The target was a WXG100 family type VII secretion target from Bacteroidales.

Target sequence: MDSFAHVSSKSLIDLQSNLRKLSEKLNETYETLKNNEANLGESWLDDKFSEFEDDFKSSRELISELSEKYLNWANNYLPPYIELALKYEAAKAGLGR

Starting minibinder: MEEEEEEEEEFEEEEEELMKQFKRALKRLPKVVDPSDGLMIDIGDVEEIQQVLALLDEVLDELVDISKKFVKVKKKRKKK

Co-folded model of the target and the binder:
Amino acid sequence: MDSFAHVSSKSLIDLQSNLRKLSEKLNETYETLKNNEANLGESWLDDKFSEFEDDFKSSRELISELSEKYLNWANNYLPPYIELALKYEAAKAGLGR
Amino acid sequence: MEEEEEEEEEFEEEEEELMKQFKRALKRLPKVVDPSDGLMIDIGDVEEIQQVLALLDEVLDELVDISKKFVKVKKKRKKK
């Protein structure tokens, strides 16, 4: 409780919103990179493509994992902290129970 | 023809440079964007997390841009 006395609900809500927006952008970036890789694979058939494909696959997996983690943060991890911050702020303003 | 051979060498060098740029951008992802490591919610953590998200946003844009440049280079190389 004491650590939350210094974090505003607005800051947490802004973070929640940014996490959701970035999760969506991560998904969109995943698809764009996947499509561009497919284009390259059709016209690029040598050892350099194989190295690029390995790095690219690793990045896509990380991007997908981050998208899921950030969405989970926004939807499941942050709401209890936002609720606590709102209750503290209401009590400080003389509205609390 | 020597001109065609030289032109393909220029495209190969451009492709190698783009690959280096992509790998450098990829290395930034793991160090900056692993949110599961010790996330704690306080004022300092929120600001740090927001900075990580902003950096990730820039890295994502860079990765897309580089991938588009690869497509353009390959189209020019196939045009001969």

All structures and binding effects here were computed, not measured, and may be mistaken.

The first variant combined E12P and S36A in the binder's first helix with D61K in its second. Glu12 had grazed target Lys48, Ser36 had no lasting contact, and Asp61 had formed a salt bridge with target Lys25. The predicted effect was negative. Lys61 put a positive charge beside Lys25, and binder Leu60 lost contact with that lysine. Repulsion was a plausible cause, though proline could also have strained the helix.

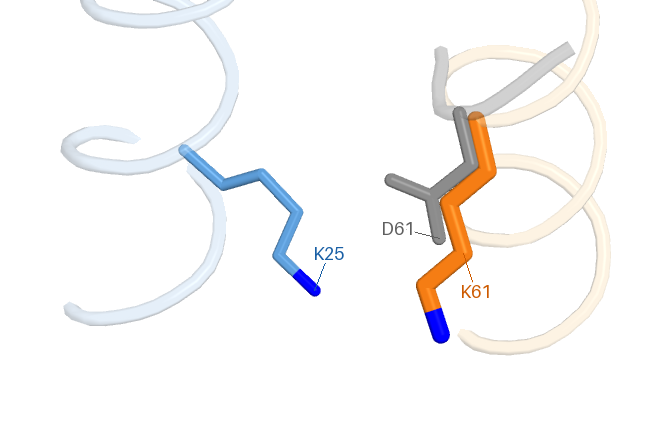
D61K beside target Lys25, with the old side chain gray, the new one orange and target residues blue. Only one of the repeated predictions is pictured each time, with dashes for its possible hydrogen bonds; the text follows the consensus of the predictions, so the two can differ.

Next came V33A in the first helix and L53M and D57A in the second. Val33 had brushed target Tyr70, Leu53 had rested against Asn18, Leu19, Leu22 and Tyr70, and Asp57 had touched Leu22 and paired with Lys25. The model saw little difference, and the starting design remained the parent. Met53 kept all but Tyr70, while Ala57 only touched Lys25. That salt bridge seemed dispensable, perhaps because Asp61 offered another.

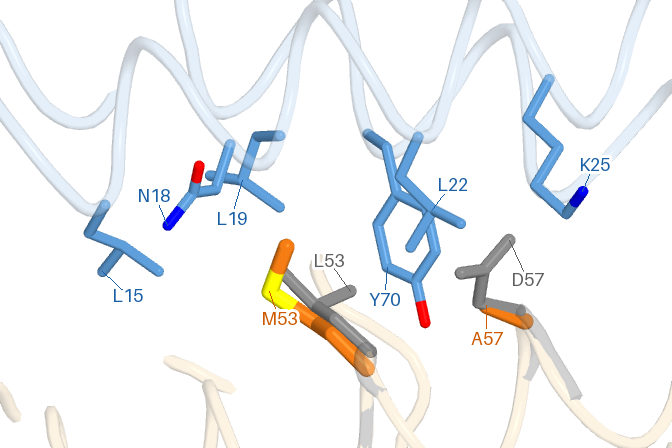
L53M and D57A with target Leu15, Asn18, Leu19, Leu22, Lys25 and Tyr70.

S36I, I43L and Q50I lay in the first helix, connecting loop and second helix, respectively. Ser36 had no stable partner, Ile43 had leaned on target His6 and Val7, and Gln50 had touched Leu15 and hydrogen-bonded to Asn18. The result was a large predicted gain, and this variant became the parent. Ile36 met target Trp73, Leu43 lay against Leu78 and Tyr81, and Ile50 against Asp14 and Leu15. Binder Asp37 replaced Asp34 as the partner of target Lys69, and binder Met40 reached Leu15. Better burial of this hydrophobic patch probably helped, though no substitution could be credited alone.

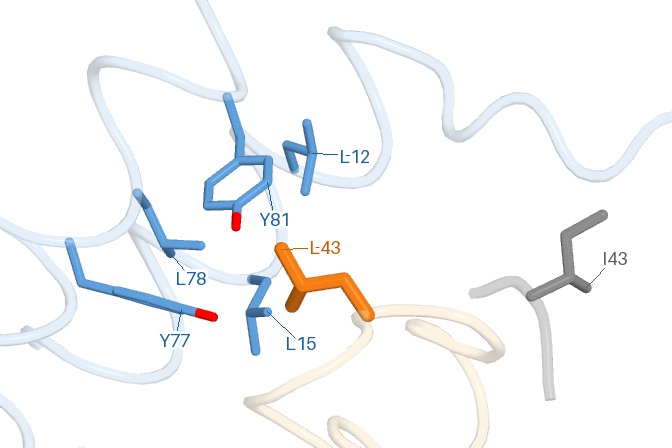
I43L with target Leu12, Leu15, Tyr77, Leu78 and Tyr81, the old binder overlaid on the new pose.

The following variant carried M40F, L60W and K78H. Met40, late in the first helix, had nestled among target Leu15, Trp73, Tyr77 and Leu78, its backbone hydrogen-bonded to Tyr77. In the second helix, Leu60 had contacted target Lys25, Leu26, Thr29 and Ile63, and Lys78 had paired with Glu42. By the model, this design was far less likely to bind. It could not be placed reliably, so crowding by a new aromatic ring was only a guess.

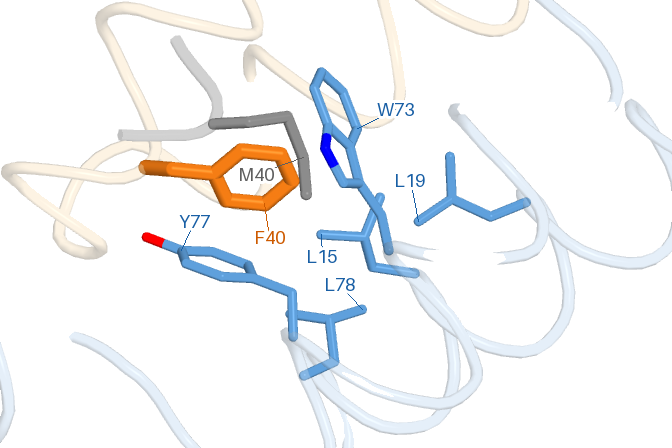
M40F with target Leu15, Leu19, Trp73, Tyr77 and Leu78.

F22L and D37S in the first helix were tried with K78F. Phe22 had sat against target Phe52 and Phe56, Asp37 had bridged to Lys69 and touched Trp73, and Lys78 had bridged to Glu42. The predicted effect was neutral. Leu22 retained both phenylalanines, Ser37 kept Trp73, and Phe78 touched Ser43. Neither salt bridge appeared essential.

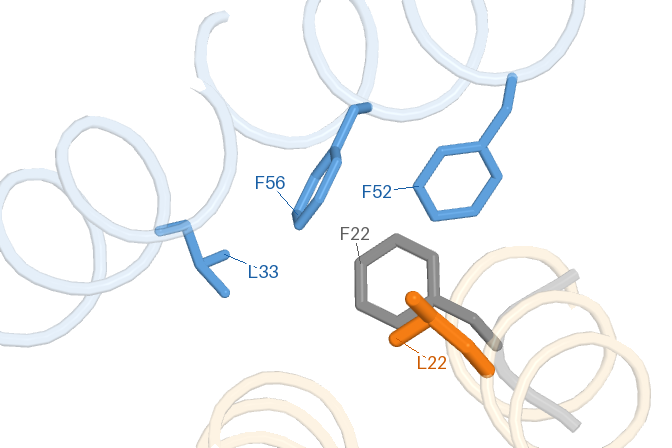
F22L with target Leu33, Phe52 and Phe56.

D37E was combined with I49V and V64Q in the second helix. Asp37 had engaged target Lys69 and Trp73, Ile49 had touched Leu15, and Val64 had covered Thr29 and Thr32. Predicted binding stayed about level. The new residues kept those partners, and Gln64 added a hydrogen bond to Thr29, suggesting that this polar stretch accepted either kind of side chain.

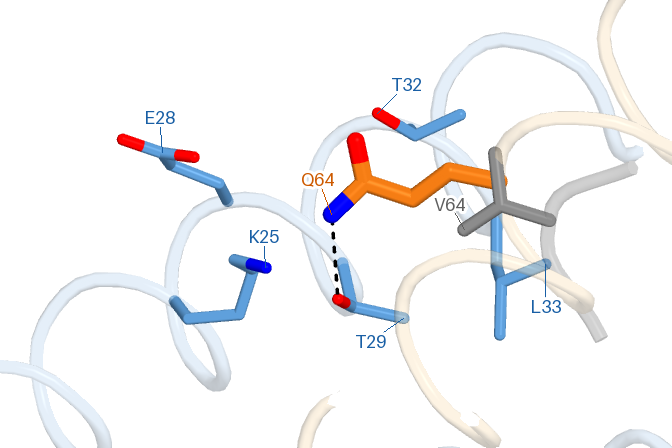
V64Q with target Lys25, Glu28, Thr29, Thr32 and Leu33.

D37I, M40L and L60M changed the binder's partner for target Lys69, its methionine beside Trp73 and Tyr77, and its leuc­ine between Leu26 and Ile63. A large predicted loss followed. No trustworthy binding geometry emerged, so contacts could not explain it. Since Asp37 had already tolerated replacement, suspicion fell more on positions 40 and 60, where side-chain shape might matter as much as hydrophobicity.

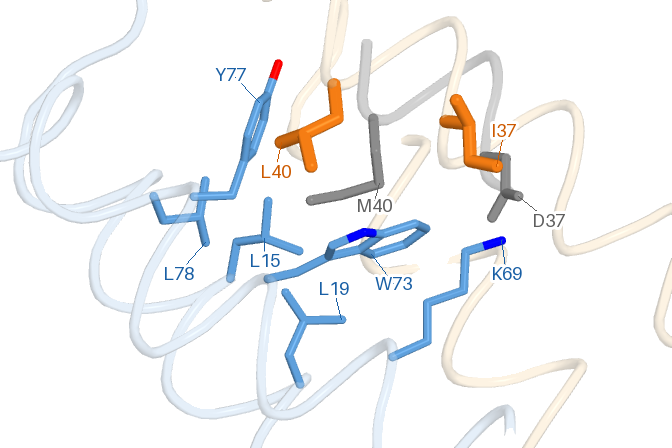
M40L and D37I with target Leu15, Leu19, Lys69, Trp73, Tyr77 and Leu78.

Another variant joined K23Q in the first helix to I49D and L63A in the second. Lys23 had paired with target Glu51, Ile49 had rested on Leu15, and Leu63 had skimmed Leu33 and Ile63. The predicted effect was strongly negative. Gln23 touched Phe52 and hydrogen-bonded to Asp55, while Asp49 and Ala63 made only faint contacts. A carboxylate beside hydrophobic Leu15 was a likely cost, possibly compounded by the lost salt bridge.

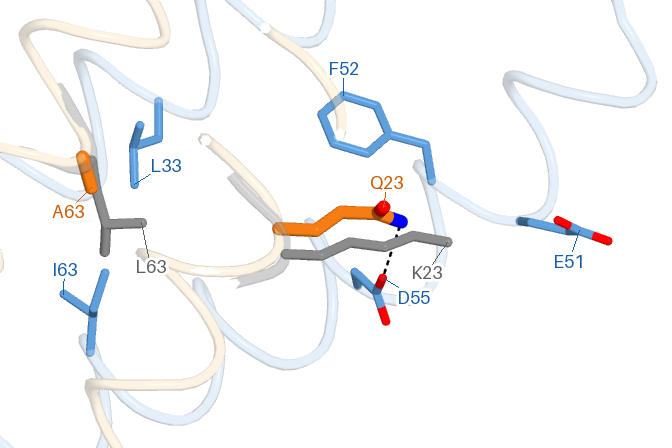
K23Q and L63A with target Leu33, Glu51, Phe52, Asp55 and Ile63.

K23F again replaced the lysine paired with target Glu51, now alongside L63W and K68H in the second helix. Leu63 had lightly touched target Leu33 and Ile63, and Lys68 had grazed Asn36. The model judged this variant less likely to bind. Phe23 met Phe52, Trp63 spread over Leu33, Ser59 and Ile63, and His68 stayed marginal. Binder Leu26, Ser67 and Phe70 each lost a contact, so the added bulk may have disturbed the fit while a charge pair was given up.

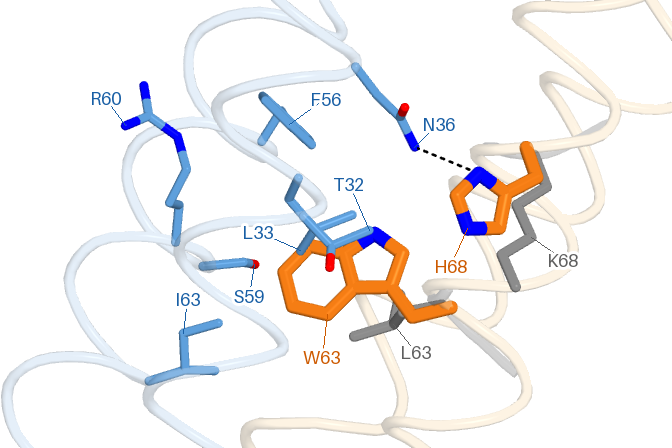
L63W and K68H with target Thr32, Leu33, Asn36, Phe56, Ser59, Arg60 and Ile63.

K23R came with D61Q and R77Y, both in the second helix. Lys23 and Asp61 had formed salt bridges with target Glu51 and Lys25, respectively, while Arg77 had no persistent contact. There was no clear predicted gain or loss. Arg23 paired with Asp55, Gln61 hydrogen-bonded to Lys25, and Tyr77 stayed free of the target. A positive charge seemed to suit position 23, and a neutral polar group to suffice at 61.

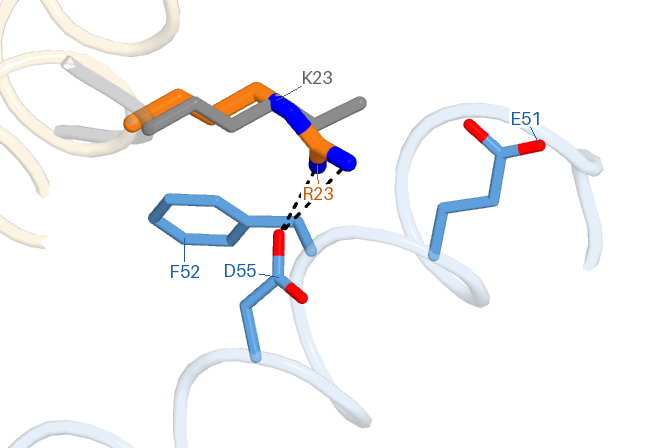
K23R with target Glu51, Phe52 and Asp55.

F22Y and M40F were tested with F70L in the second helix. Phe22 had contacted target Phe52 and Phe56, Met40 the patch of Leu15, Trp73, Tyr77 and Leu78, and Phe70 the trio of Leu40, Trp44 and Phe52. The prediction hardly moved. Tyr22 added Asp55 and a hydrogen bond to Ser59, Leu70 lost Trp44, and Phe40 kept the methionine's side-chain partners. Phenylalanine could therefore fit at 40, making L60W the likelier culprit in the earlier M40F variant.

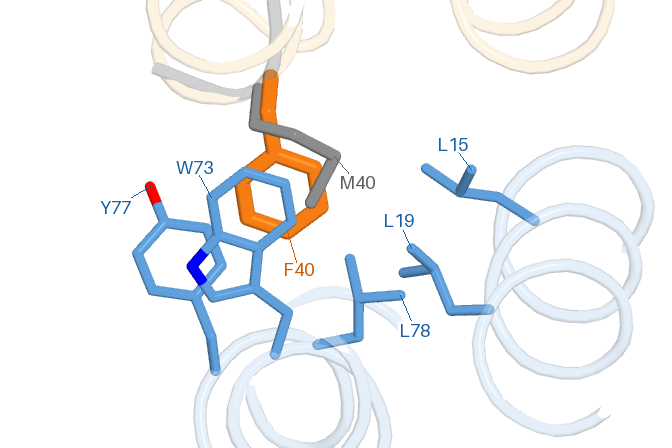
M40F with target Leu15, Leu19, Trp73, Tyr77 and Leu78.

D37Q accompanied F70W and V71I in the second helix. Asp37 had engaged target Lys69 and Trp73, Phe70 had lain against Leu40, Trp44 and Phe52, and Val71 against Asn36. By the model, binding was about as likely as before. Gln37 hydrogen-bonded to Lys69, Trp70 kept the same neighbors, and Ile71 added Asn39 and Leu40. This end apparently had room for larger side chains without rewarding them.

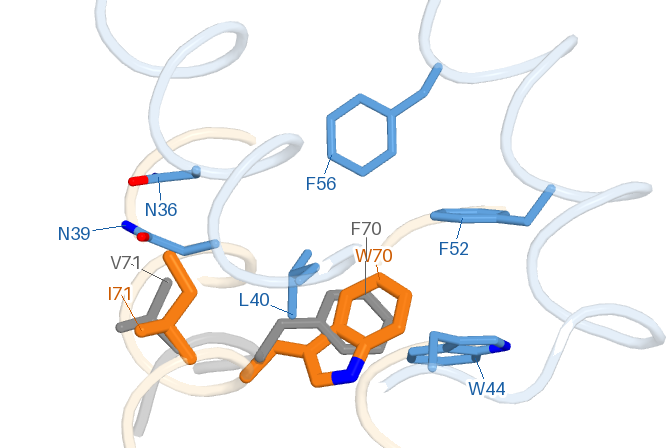
F70W and V71I with target Asn36, Asn39, Leu40, Trp44, Phe52 and Phe56.

P30Q and D42T in the first helix and A54H in the second replaced residues with no sustained target contact. The predicted effect was positive, and this variant became the parent. Gln30 only brushed target Leu62, His54 grazed Asn18, and Thr42 made no lasting contact. Elsewhere, binder Glu12 paired with target Lys48, and binder Phe22 reached Asp55 and Ser59. The substituted residues' own contacts explained little, but removing a proline may have let the first helix settle better.

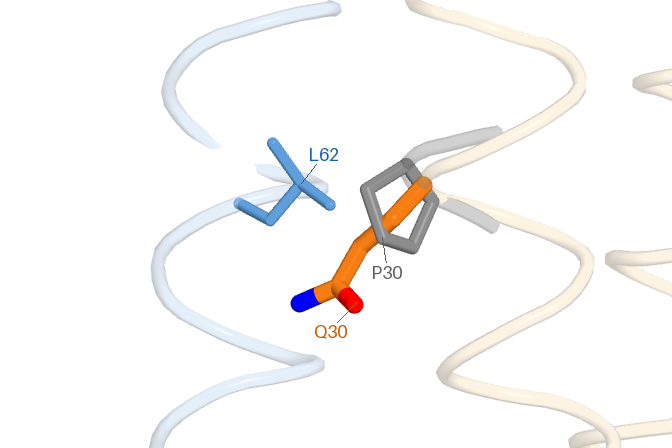
P30Q with target Leu62.

F22Y was then tried with G44D in the loop and L53I. Phe22 had touched target Phe52, Asp55, Phe56 and Ser59, Gly44 had no regular partner, and Leu53 had met Asn18, Leu19 and Leu22. Predicted binding was essentially unchanged. Tyr22 again hydrogen-bonded to Ser59, Asp44 stayed clear, and Ile53 kept the leucine's contacts. The new hydrogen bond may merely have replaced one to water.

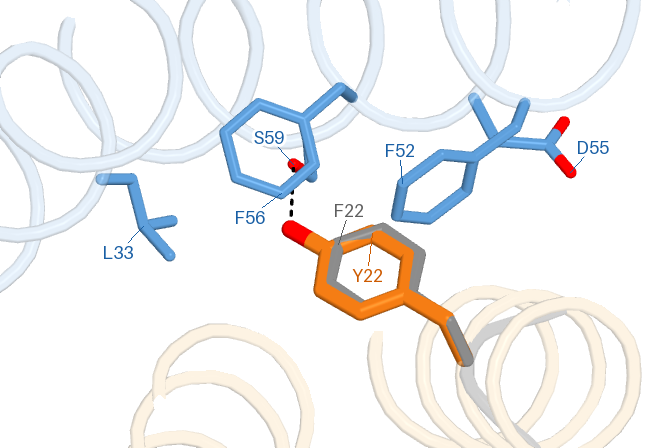
F22Y with target Leu33, Phe52, Asp55, Phe56 and Ser59.

V33M was combined with V46H and I49W, early in the second helix. Val33 had rested on target Leu66, Val46 on Ser11 and Leu15, and Ile49 on Leu15. The model returned a large predicted loss. Met33 kept Leu66 and Trp49 reached Leu19 as well as Leu15, but His46 lost its hold. Binder Ile36 left target Trp73, and Met40 lost its backbone hydrogen bond. Bulkier residues near Leu15 had probably pried this region apart.

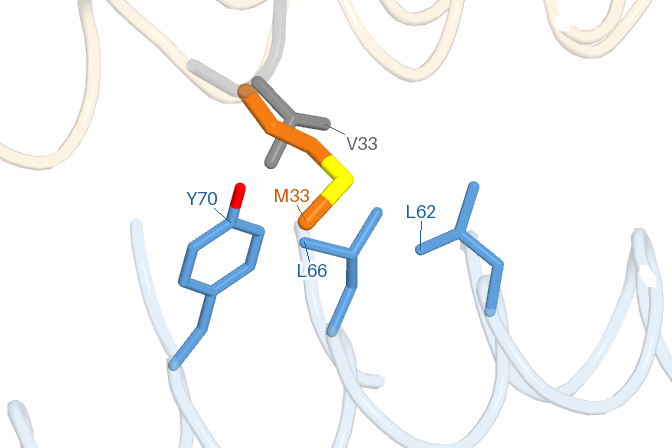
V33M with target Leu62, Leu66 and Tyr70.

E12Y and I36W in the first helix came with L56Q in the second. Glu12 had paired with target Lys48, Ile36 had contacted Tyr70 and Trp73, and Leu56 had touched Leu22 and Tyr70. This brought a predicted loss. Tyr12 lay against Lys48 and Phe49, Trp36 kept both aromatic partners, and Gln56 hydrogen-bonded to Tyr70 but left Leu22. Binder Met40 lost target Leu15 and Trp73. Crowding at 36, polarity at 56 or the missing salt bridge could each have contributed.

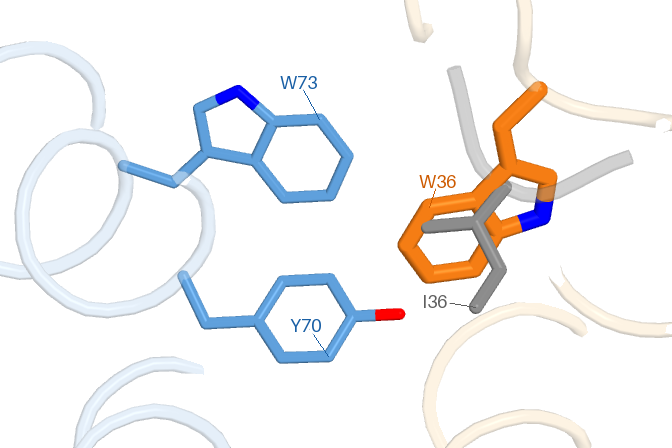
I36W with target Tyr70 and Trp73, the old binder overlaid on the new pose.

L26F in the first helix was joined by V46I and L53I. Leu26 had touched target Asp55 and Ser59, Val46 had met Ser11 and Leu15, and Leu53 had contacted Asn18, Leu19 and Leu22. The predicted effect was negligible. Phe26 shifted to Ser58 and Ser59, and both isoleucines kept their predecessors' partners, suggesting that modest aliphatic changes were tolerated here.

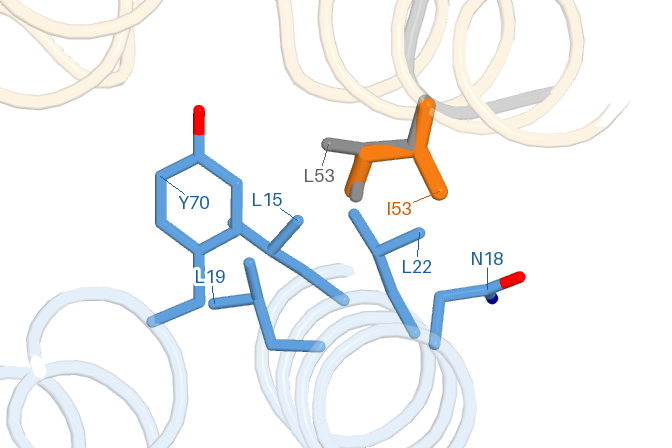
L53I with target Leu15, Asn18, Leu19, Leu22 and Tyr70.

The best design carried P30Q, S36I, D42T, I43L, Q50I and A54H. It showed a large predicted gain over the start and a confidently modelled interface.

Final sequence: MEEEEEEEEEFEEEEEELMKQFKRALKRLQKVVDPIDGLMITLGDVEEIIQVLHLLDEVLDELVDISKKFVKVKKKRKKK

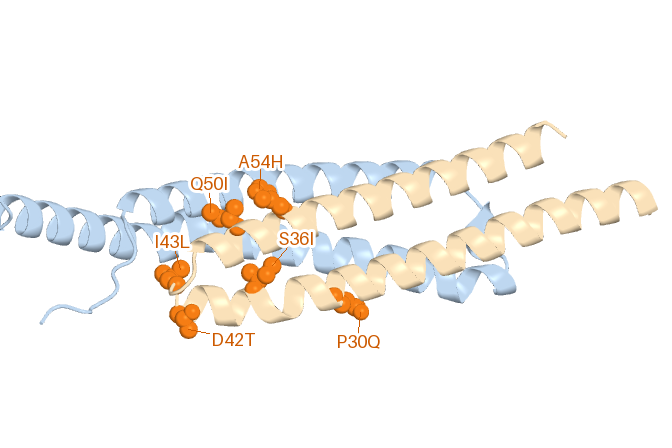
The final complex, with the target pale blue, the binder pale orange and side chains differing from the start as orange spheres.

Overall, the predictions favored hydrophobic coverage of target Leu15, Trp73, Tyr77, Leu78 and Tyr81, supplied by binder Ile36, Met40 or Phe40, Leu43 and compact aliphatic residues at 46, 49 and 50. Along the second helix, they favored a hydrophobic residue at 53 and retaining Leu56 and Leu60 against target Leu22 and Leu26. Binder positions 22 and 70, near target Phe52, accepted leucine or aromatic residues. Lysine or arginine suited position 23, opposite target Glu51 and Asp55, while an acidic or neutral polar residue suited 61, opposite Lys25. Although substitutions were never tested singly, the predictions argued against charge or bulk at 46 and 49, tryptophan at 36 or 63, replacing Leu60, a positive charge facing target Lys25, and proline within the first helix.